The starting design is a 90-residue helical minibinder against a 4Fe-4S dicluster domain-containing protein from Methanosarcinales.

Target sequence: MTVEIIIDNTCTGCGRCKKVCPKGPIIWDIKTRKDSNPKYFAANPDSCLFCKNCLSVCPVMAINVQNRSTFH

Starting design: SMEMMQKRLGMMHGAMNVIAMMVAEGKMDKKAEKKQEKLNKKMAKKADRLKKEGKYDEKVQDIADKAAEKYKEMAKEMSANEILDMALNL

Predicted complex (target, then binder):
Amino acid sequence: MTVEIIIDNTCTGCGRCKKVCPKGPIIWDIKTRKDSNPKYFAANPDSCLFCKNCLSVCPVMAINVQNRSTFH
Amino acid sequence: SMEMMQKRLGMMHGAMNVIAMMVAEGKMDKKAEKKQEKLNKKMAKKADRLKKEGKYDEKVQDIADKAAEKYKEMAKEMSANEILDMALNL
């Protein structure tokens, strides 16, 4: 399963995405930004279970998750 | 069986999707947060076993989508704690 996880710059760094993710400690990391809030990003998207919890929990809807896998 | 594990994991994913919505809406207390963390650990363990056996596939997601719809309806009358208790017994 190939999953693409994109977080846009509206991220506030709240950490809810990591907290609700079953693989949170593996997938989600945070980085500082100049003159703005820290931003979460997907360091290890290959571990993603495609549960879409992060989409549901994000208060600013900064997260997009796409399944690029071919299902047969 | 691995098929039953796929079903159980899918149902857990569906429940957690609804719980994620409740987190965003501020409907979680500390007791529910602890249960959510426990459910995450159970889901990760089951997913790891299914992946090891080559059984983590689209069937799990199909079940999860159907379960999420069911749990969304139940959430109209059930608290986060009640939904989490049900999911933890799967």

The binder's first helix lies against target Cys51, Asn53, Ser56 and Val57. Its second runs past target Lys19, Pro22, Lys23 and Leu49, while the following loop and third helix reach target Met1, Leu49, Phe50 and Phe71. All structures and changes in binding described here are computed predictions, not laboratory measurements.

Binder Glu58, in the third helix, rests against target Phe71. Is replacing glutamate 58 with proline a predicted gain, loss or neutral change for binding?

A loss, so the starting design stays. The variant has no reliable placement on the target. Proline lacks a backbone amide hydrogen and may disturb the helix, besides altering the contact with Phe71.

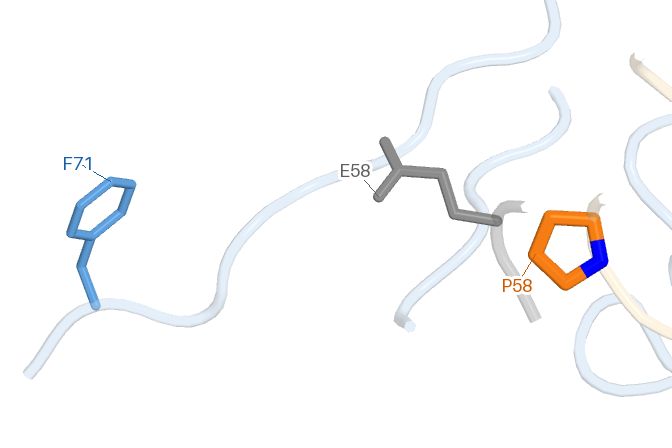
Glutamate 58 to proline beside target Phe71, with the old side chain gray, the new one orange and target residues blue. The close-ups each come from a single predicted structure, whose polar contacts are dashed; only those that persist from model to model count as bonds in the text.

Binder Ala64, in the third helix, makes no consistent target contact. Would alanine 64 to arginine hurt the binder's grip?

No, predicted binding holds about steady, and the replacement is not kept. Arginine hydrogen-bonds to the backbones of target Phe50 and Cys51 and leans on Cys51, but repulsion from nearby target Lys52 may offset the benefit.

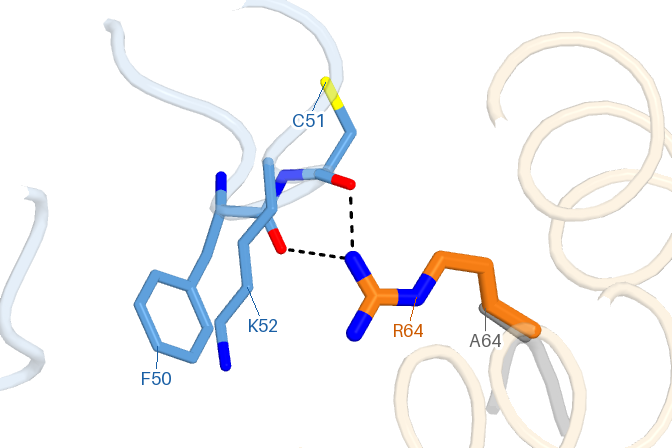
Alanine 64 to arginine, with target Phe50, Cys51 and Lys52.

Binder Asn17, in the first helix, hydrogen-bonds to target Ser56 and, through its backbone, to Asn53. How does the asparagine 17 to phenylalanine variant compare with the best design so far in predicted affinity?

It falls short, and its position on the target is uncertain. A bulky nonpolar ring probably cannot substitute for the small amide's hydrogen bonding.

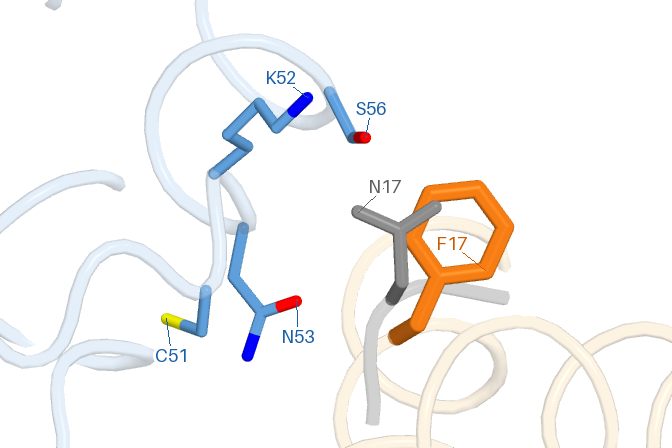
Asparagine 17 to phenylalanine, near target Asn53 and Ser56.

Binder Gln61, in the third helix, lies against target Phe50. What does glutamine 61 to phenylalanine do to the strength of the complex?

It is predicted to strengthen it, and Phe61 is carried forward. The ring keeps the contact with Phe50 and also reaches target Met1. These nonpolar neighbors likely suit an aromatic side chain better than a polar amide.

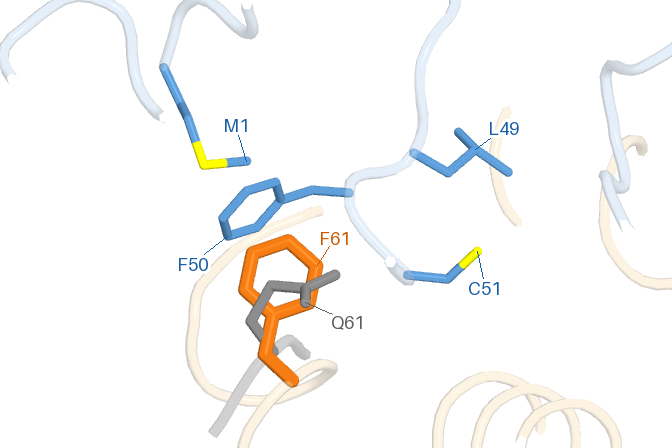
Glutamine 61 to phenylalanine, with target Met1, Leu49, Phe50 and Cys51.

Binder Ala20, in the first helix, sits against target Asn53. Does alanine 20 to phenylalanine count as a gain, a loss or neutral for binding?

A large predicted loss. No dependable bound arrangement emerges, which suggests that the helix lies too close to the target here to admit a ring.

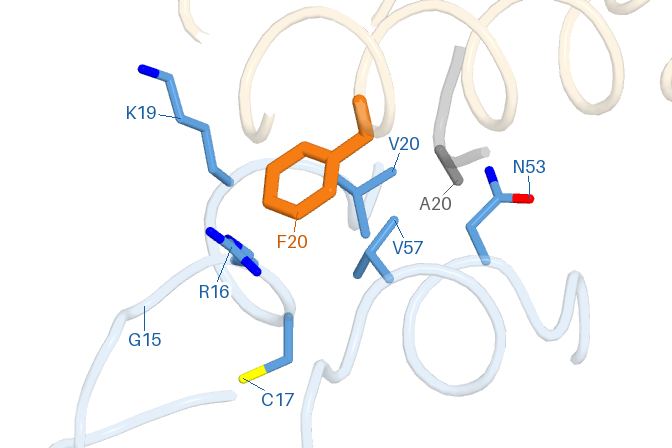
Alanine 20 to phenylalanine, among target Lys19, Val20, Asn53 and Val57.

Binder Lys51, in the second helix, only grazes target Asp46, Ser47, Cys48 and Leu49. Would lysine 51 to histidine loosen the binder's hold?

Yes, predicted binding is far weaker, with no trustworthy placement. Such light contacts do not explain so large an effect, although lysine may offer a longer-range attraction to Asp46.

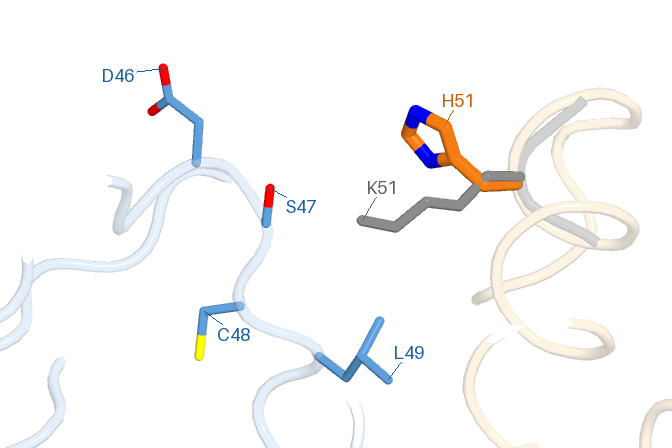
Lysine 51 to histidine, laid onto the earlier design's pose beside target Asp46 through Leu49.

Binder Asp48, in the second helix, forms a salt bridge with target Lys23. How does the aspartate 48 to alanine variant measure up to the best design so far?

It falls far short in predicted affinity and cannot be placed with confidence. Alanine has no charge to pair with Lys23, so the missing salt bridge is the likely cause.

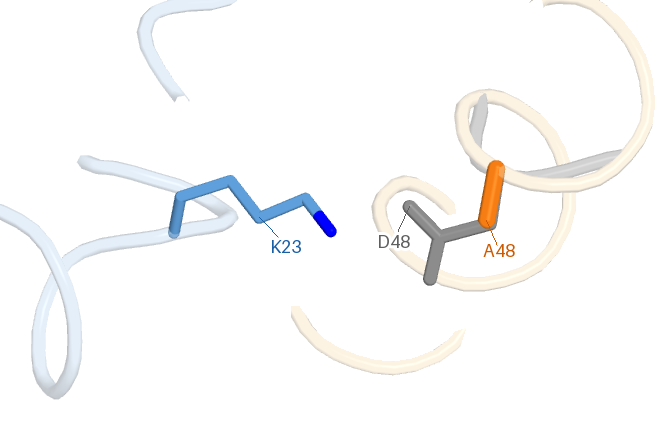
Aspartate 48 to alanine, laid onto the earlier design's pose beside target Lys23.

Binder Ala44, one helical turn from Asp48, also touches target Lys23. What does alanine 44 to glutamate do to the complex?

It greatly weakens predicted binding and leaves the bound arrangement unresolved. Although glutamate could attract lysine, it may lack room here or repel the binder's own Asp48.

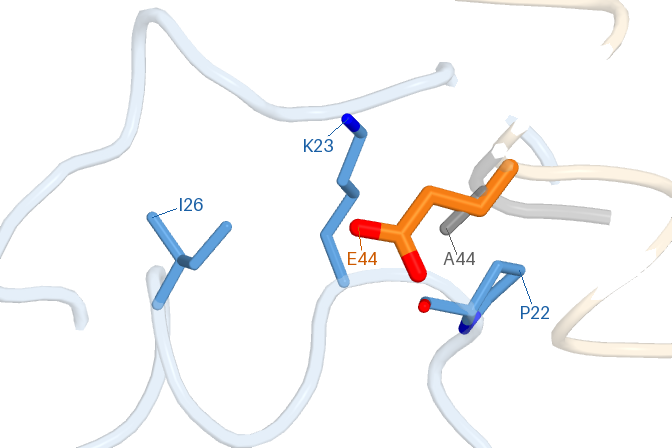
Alanine 44 to glutamate, with target Pro22, Lys23 and Ile26.

Binder His13, in the first helix, rests on target Cys51. Would you label histidine 13 to tyrosine a gain, a loss or neutral?

Neutral for predicted binding, so histidine stays. Tyrosine also rests on Cys51, suggesting that either ring can supply this contact.

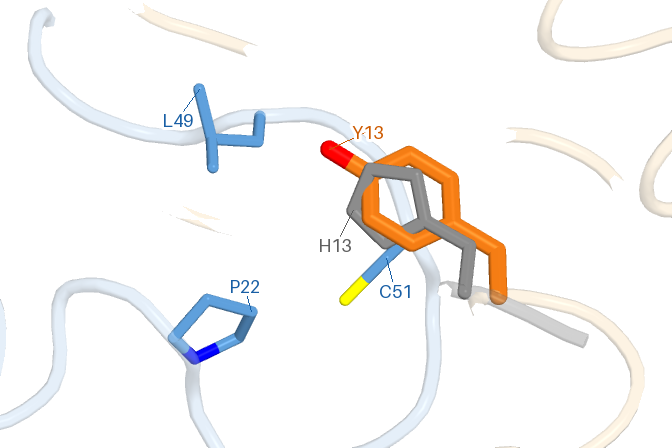
Histidine 13 to tyrosine, with target Pro22, Leu49 and Cys51.

Binder Gln36, in the second helix, brushes target Lys19 and Val20. Would glutamine 36 to valine hurt the binder's grip?

Yes, it is expected to weaken binding. Valine retains only a faint contact with Lys19. It is shorter, has no side-chain hydrogen bonding and favors helices less, any of which might contribute.

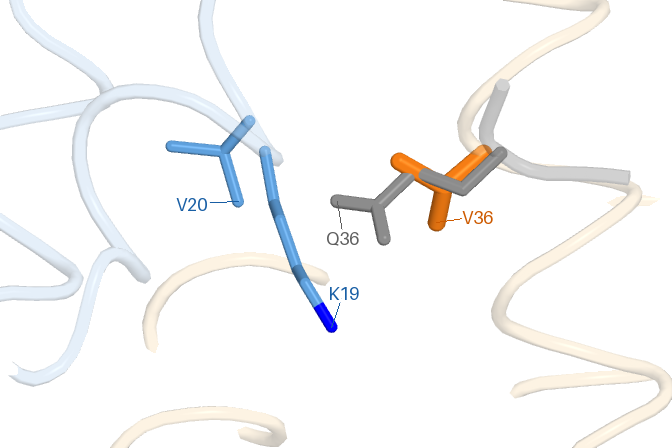
Glutamine 36 to valine, beside target Lys19 and Val20.

Binder Asp48 still pairs with target Lys23 in the best design so far. How does the aspartate 48 to glutamate variant compare in affinity?

It is predicted to fall far short, with no reliable binding position. Since alanine and glutamate both fare badly, the salt bridge seems to need aspartate's shorter reach as well as its charge.

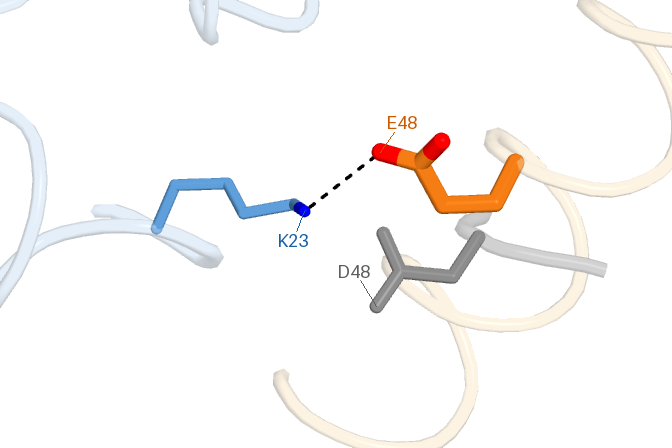
Aspartate 48 to glutamate, beside target Lys23.

Binder Met16, in the first helix, lies against target Val20 and Asn53. What does methionine 16 to aspartate do to the strength of the complex?

Nothing notable in the prediction, and methionine stays. Aspartate hydrogen-bonds to Asn53, while binder Ala20 gains contact with target Val20, and binder Val23 shifts from target Val57 to Lys19 and Val20. However, binder His13 leaves target Cys51, and binder Asn40 loses its hydrogen bond to target Lys19. These changes may roughly cancel.

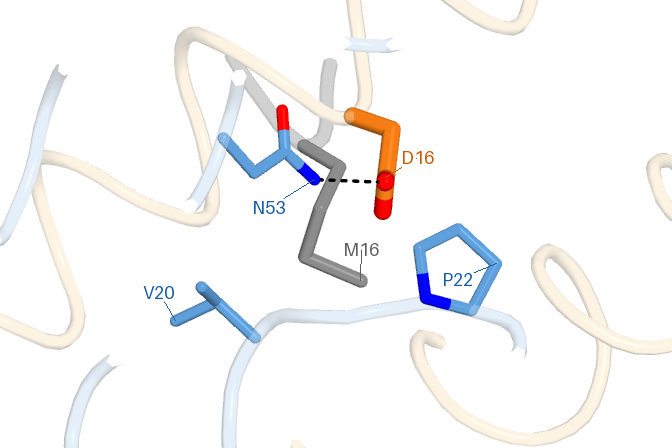
Methionine 16 to aspartate, with target Val20, Pro22 and Asn53.

Binder Ala64 still has no consistent target contact in the design carrying Phe61. In this setting, is alanine 64 to arginine a gain, a loss or neutral?

A predicted gain, and Arg64 is carried forward. It hydrogen-bonds to the backbone of target Phe50, though it remains near the positive Lys52. Binder Phe61 is the only difference from the earlier arginine variant and may help seat this helix, but arginine's own contacts do not explain the different outcome.

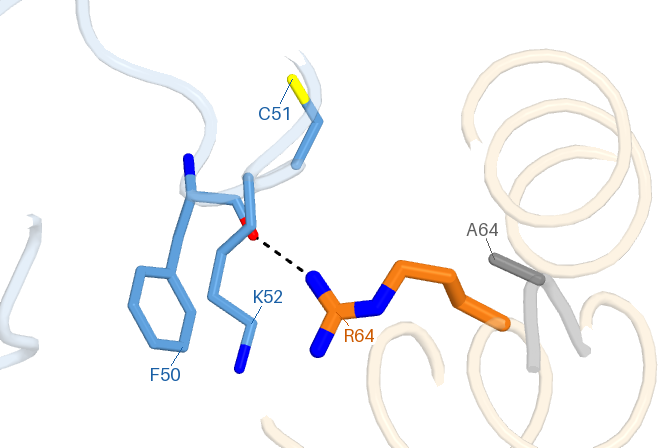
Alanine 64 to arginine, near target Phe50, Cys51 and Lys52.

Binder Asn40, in the second helix, hydrogen-bonds to the backbone of target Lys19 and touches Pro22. Would asparagine 40 to serine weaken the binder's hold?

Yes, predicted binding drops sharply. Serine still touches Pro22 but seems too short to make the hydrogen bond. Binder Glu33 also loses contact with Lys19, and binder Gln36 loses a hydrogen bond to its backbone, so the whole patch may loosen.

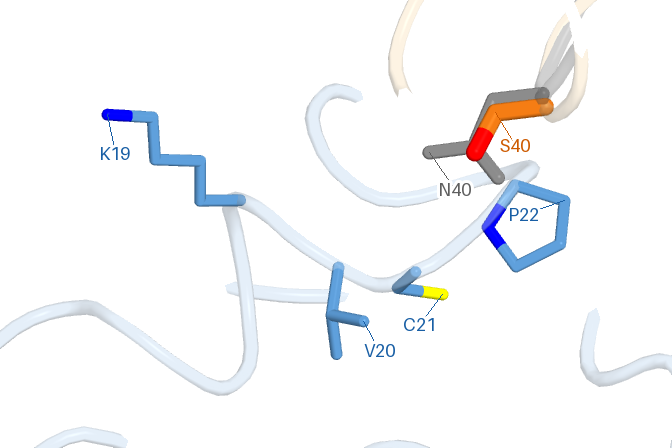
Asparagine 40 to serine, with target Lys19 through Pro22.

Binder Met43, in the second helix, now only skims target Pro22. How does the methionine 43 to isoleucine variant compare with the best design so far?

It far outperforms it in predicted affinity, and Ile43 is carried forward. Isoleucine settles against Pro22, where its compact, branched shape probably fits better than flexible methionine. In the binder's first helix, Asn17 gains a hydrogen bond to the backbone of target Lys52, and Met21 gains contact with target Ser56.

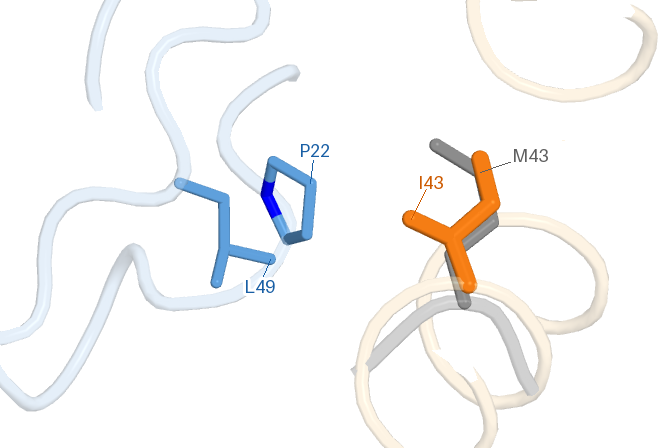
Methionine 43 to isoleucine, beside target Pro22 and Leu49.

Binder Arg64 hydrogen-bonds to the backbone of target Phe50 and lies near Lys52. What does arginine 64 to isoleucine do to the complex?

It is predicted to weaken it greatly. Isoleucine scarcely reaches Phe50, although binder His13 gains contact with target Leu49 and binder Asn17 bonds to the backbone of target Cys51. Arginine's hydrogen bond apparently matters more than these additions and any relief from charge repulsion.

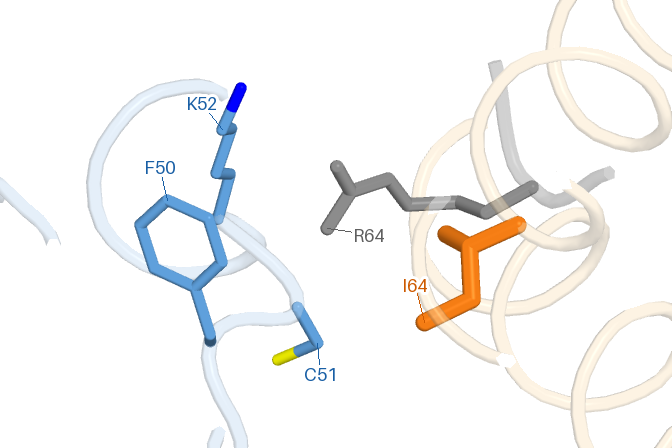
Arginine 64 to isoleucine, with target Phe50, Cys51 and Lys52.

Binder Lys51 still lightly touches target Asp46 through Leu49. With Ile43 and Arg64 now in the binder, is lysine 51 to histidine a gain, a loss or neutral?

A predicted loss, though milder than before. Histidine lies against target Met1 instead, a contact that apparently cannot make up for lysine's charge or reach.

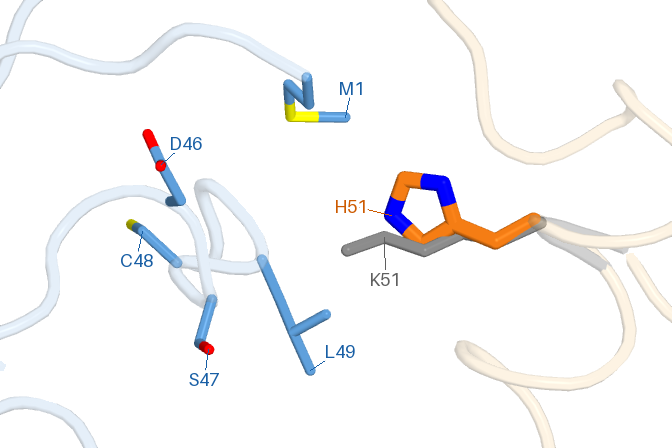
Lysine 51 to histidine, with target Met1 and Asp46 through Leu49.

Binder Asn17 now hydrogen-bonds to target Asn53, Ser56 and the backbone of Lys52. Would asparagine 17 to histidine hurt the binder's grip?

Yes, predicted binding weakens. Histidine makes only glancing contact with Asn53 and Ser56, and binder Met21 parts from Ser56. As with phenylalanine, a ring seems unable to reproduce asparagine's hydrogen-bond geometry, even when it is polar.

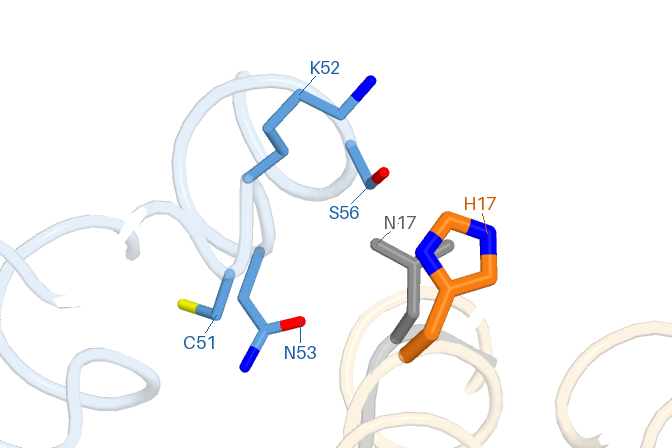
Asparagine 17 to histidine, with target Lys52, Asn53 and Ser56.

The best design overall combines glutamine 61 to phenylalanine, alanine 64 to arginine and methionine 43 to isoleucine. It is predicted to bind far better than the starting design, and its interface is modelled with confidence.

Final design: SMEMMQKRLGMMHGAMNVIAMMVAEGKMDKKAEKKQEKLNKKIAKKADRLKKEGKYDEKVFDIRDKAAEKYKEMAKEMSANEILDMALNL

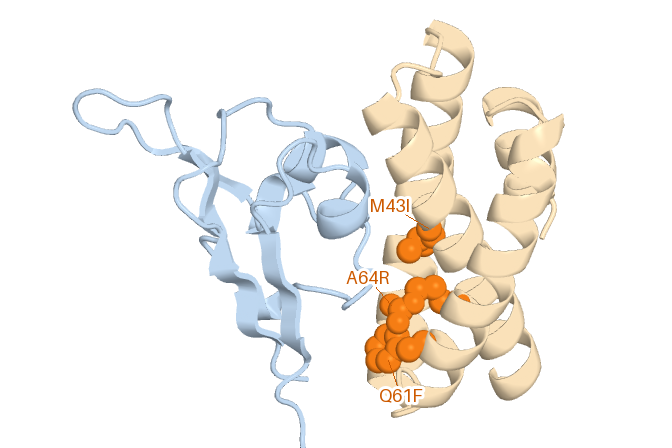
The whole final complex, with the target pale blue, the binder pale orange and side chains that differ from the start as orange spheres.

Against this target, the predictions favor well-fitted nonpolar side chains at two patches: binder Ile43 on target Pro22, and binder Phe61 on target Met1 and Phe50. Binder Tyr56 against target Met1 and Leu49, and binder Val23 and Ala24 against target Val57, extend the interface, though no variant tests them.

The favored polar contacts appear to depend on precise reach. The binder does best with aspartate at 48 for target Lys23, asparagine at 17 for target Lys52, Asn53 and Ser56, and Gln36 and Asn40 for the target backbone at Lys19 and Val20. Arginine at 64 bonds to the backbone of target Phe50 and helps once binder Phe61 is present. Lysine is preferred to histidine at 51 despite its sparse contacts, whereas position 13 tolerates tyrosine and position 16 tolerates aspartate.

The predictions also favor keeping alanine at binder positions 20 and 44, where space seems tight. They argue against rings at 17, proline at 58, shorter side chains in place of the hydrogen-bonding residues at 36, 40 and 64, and either removing or lengthening the acidic side chain at 48.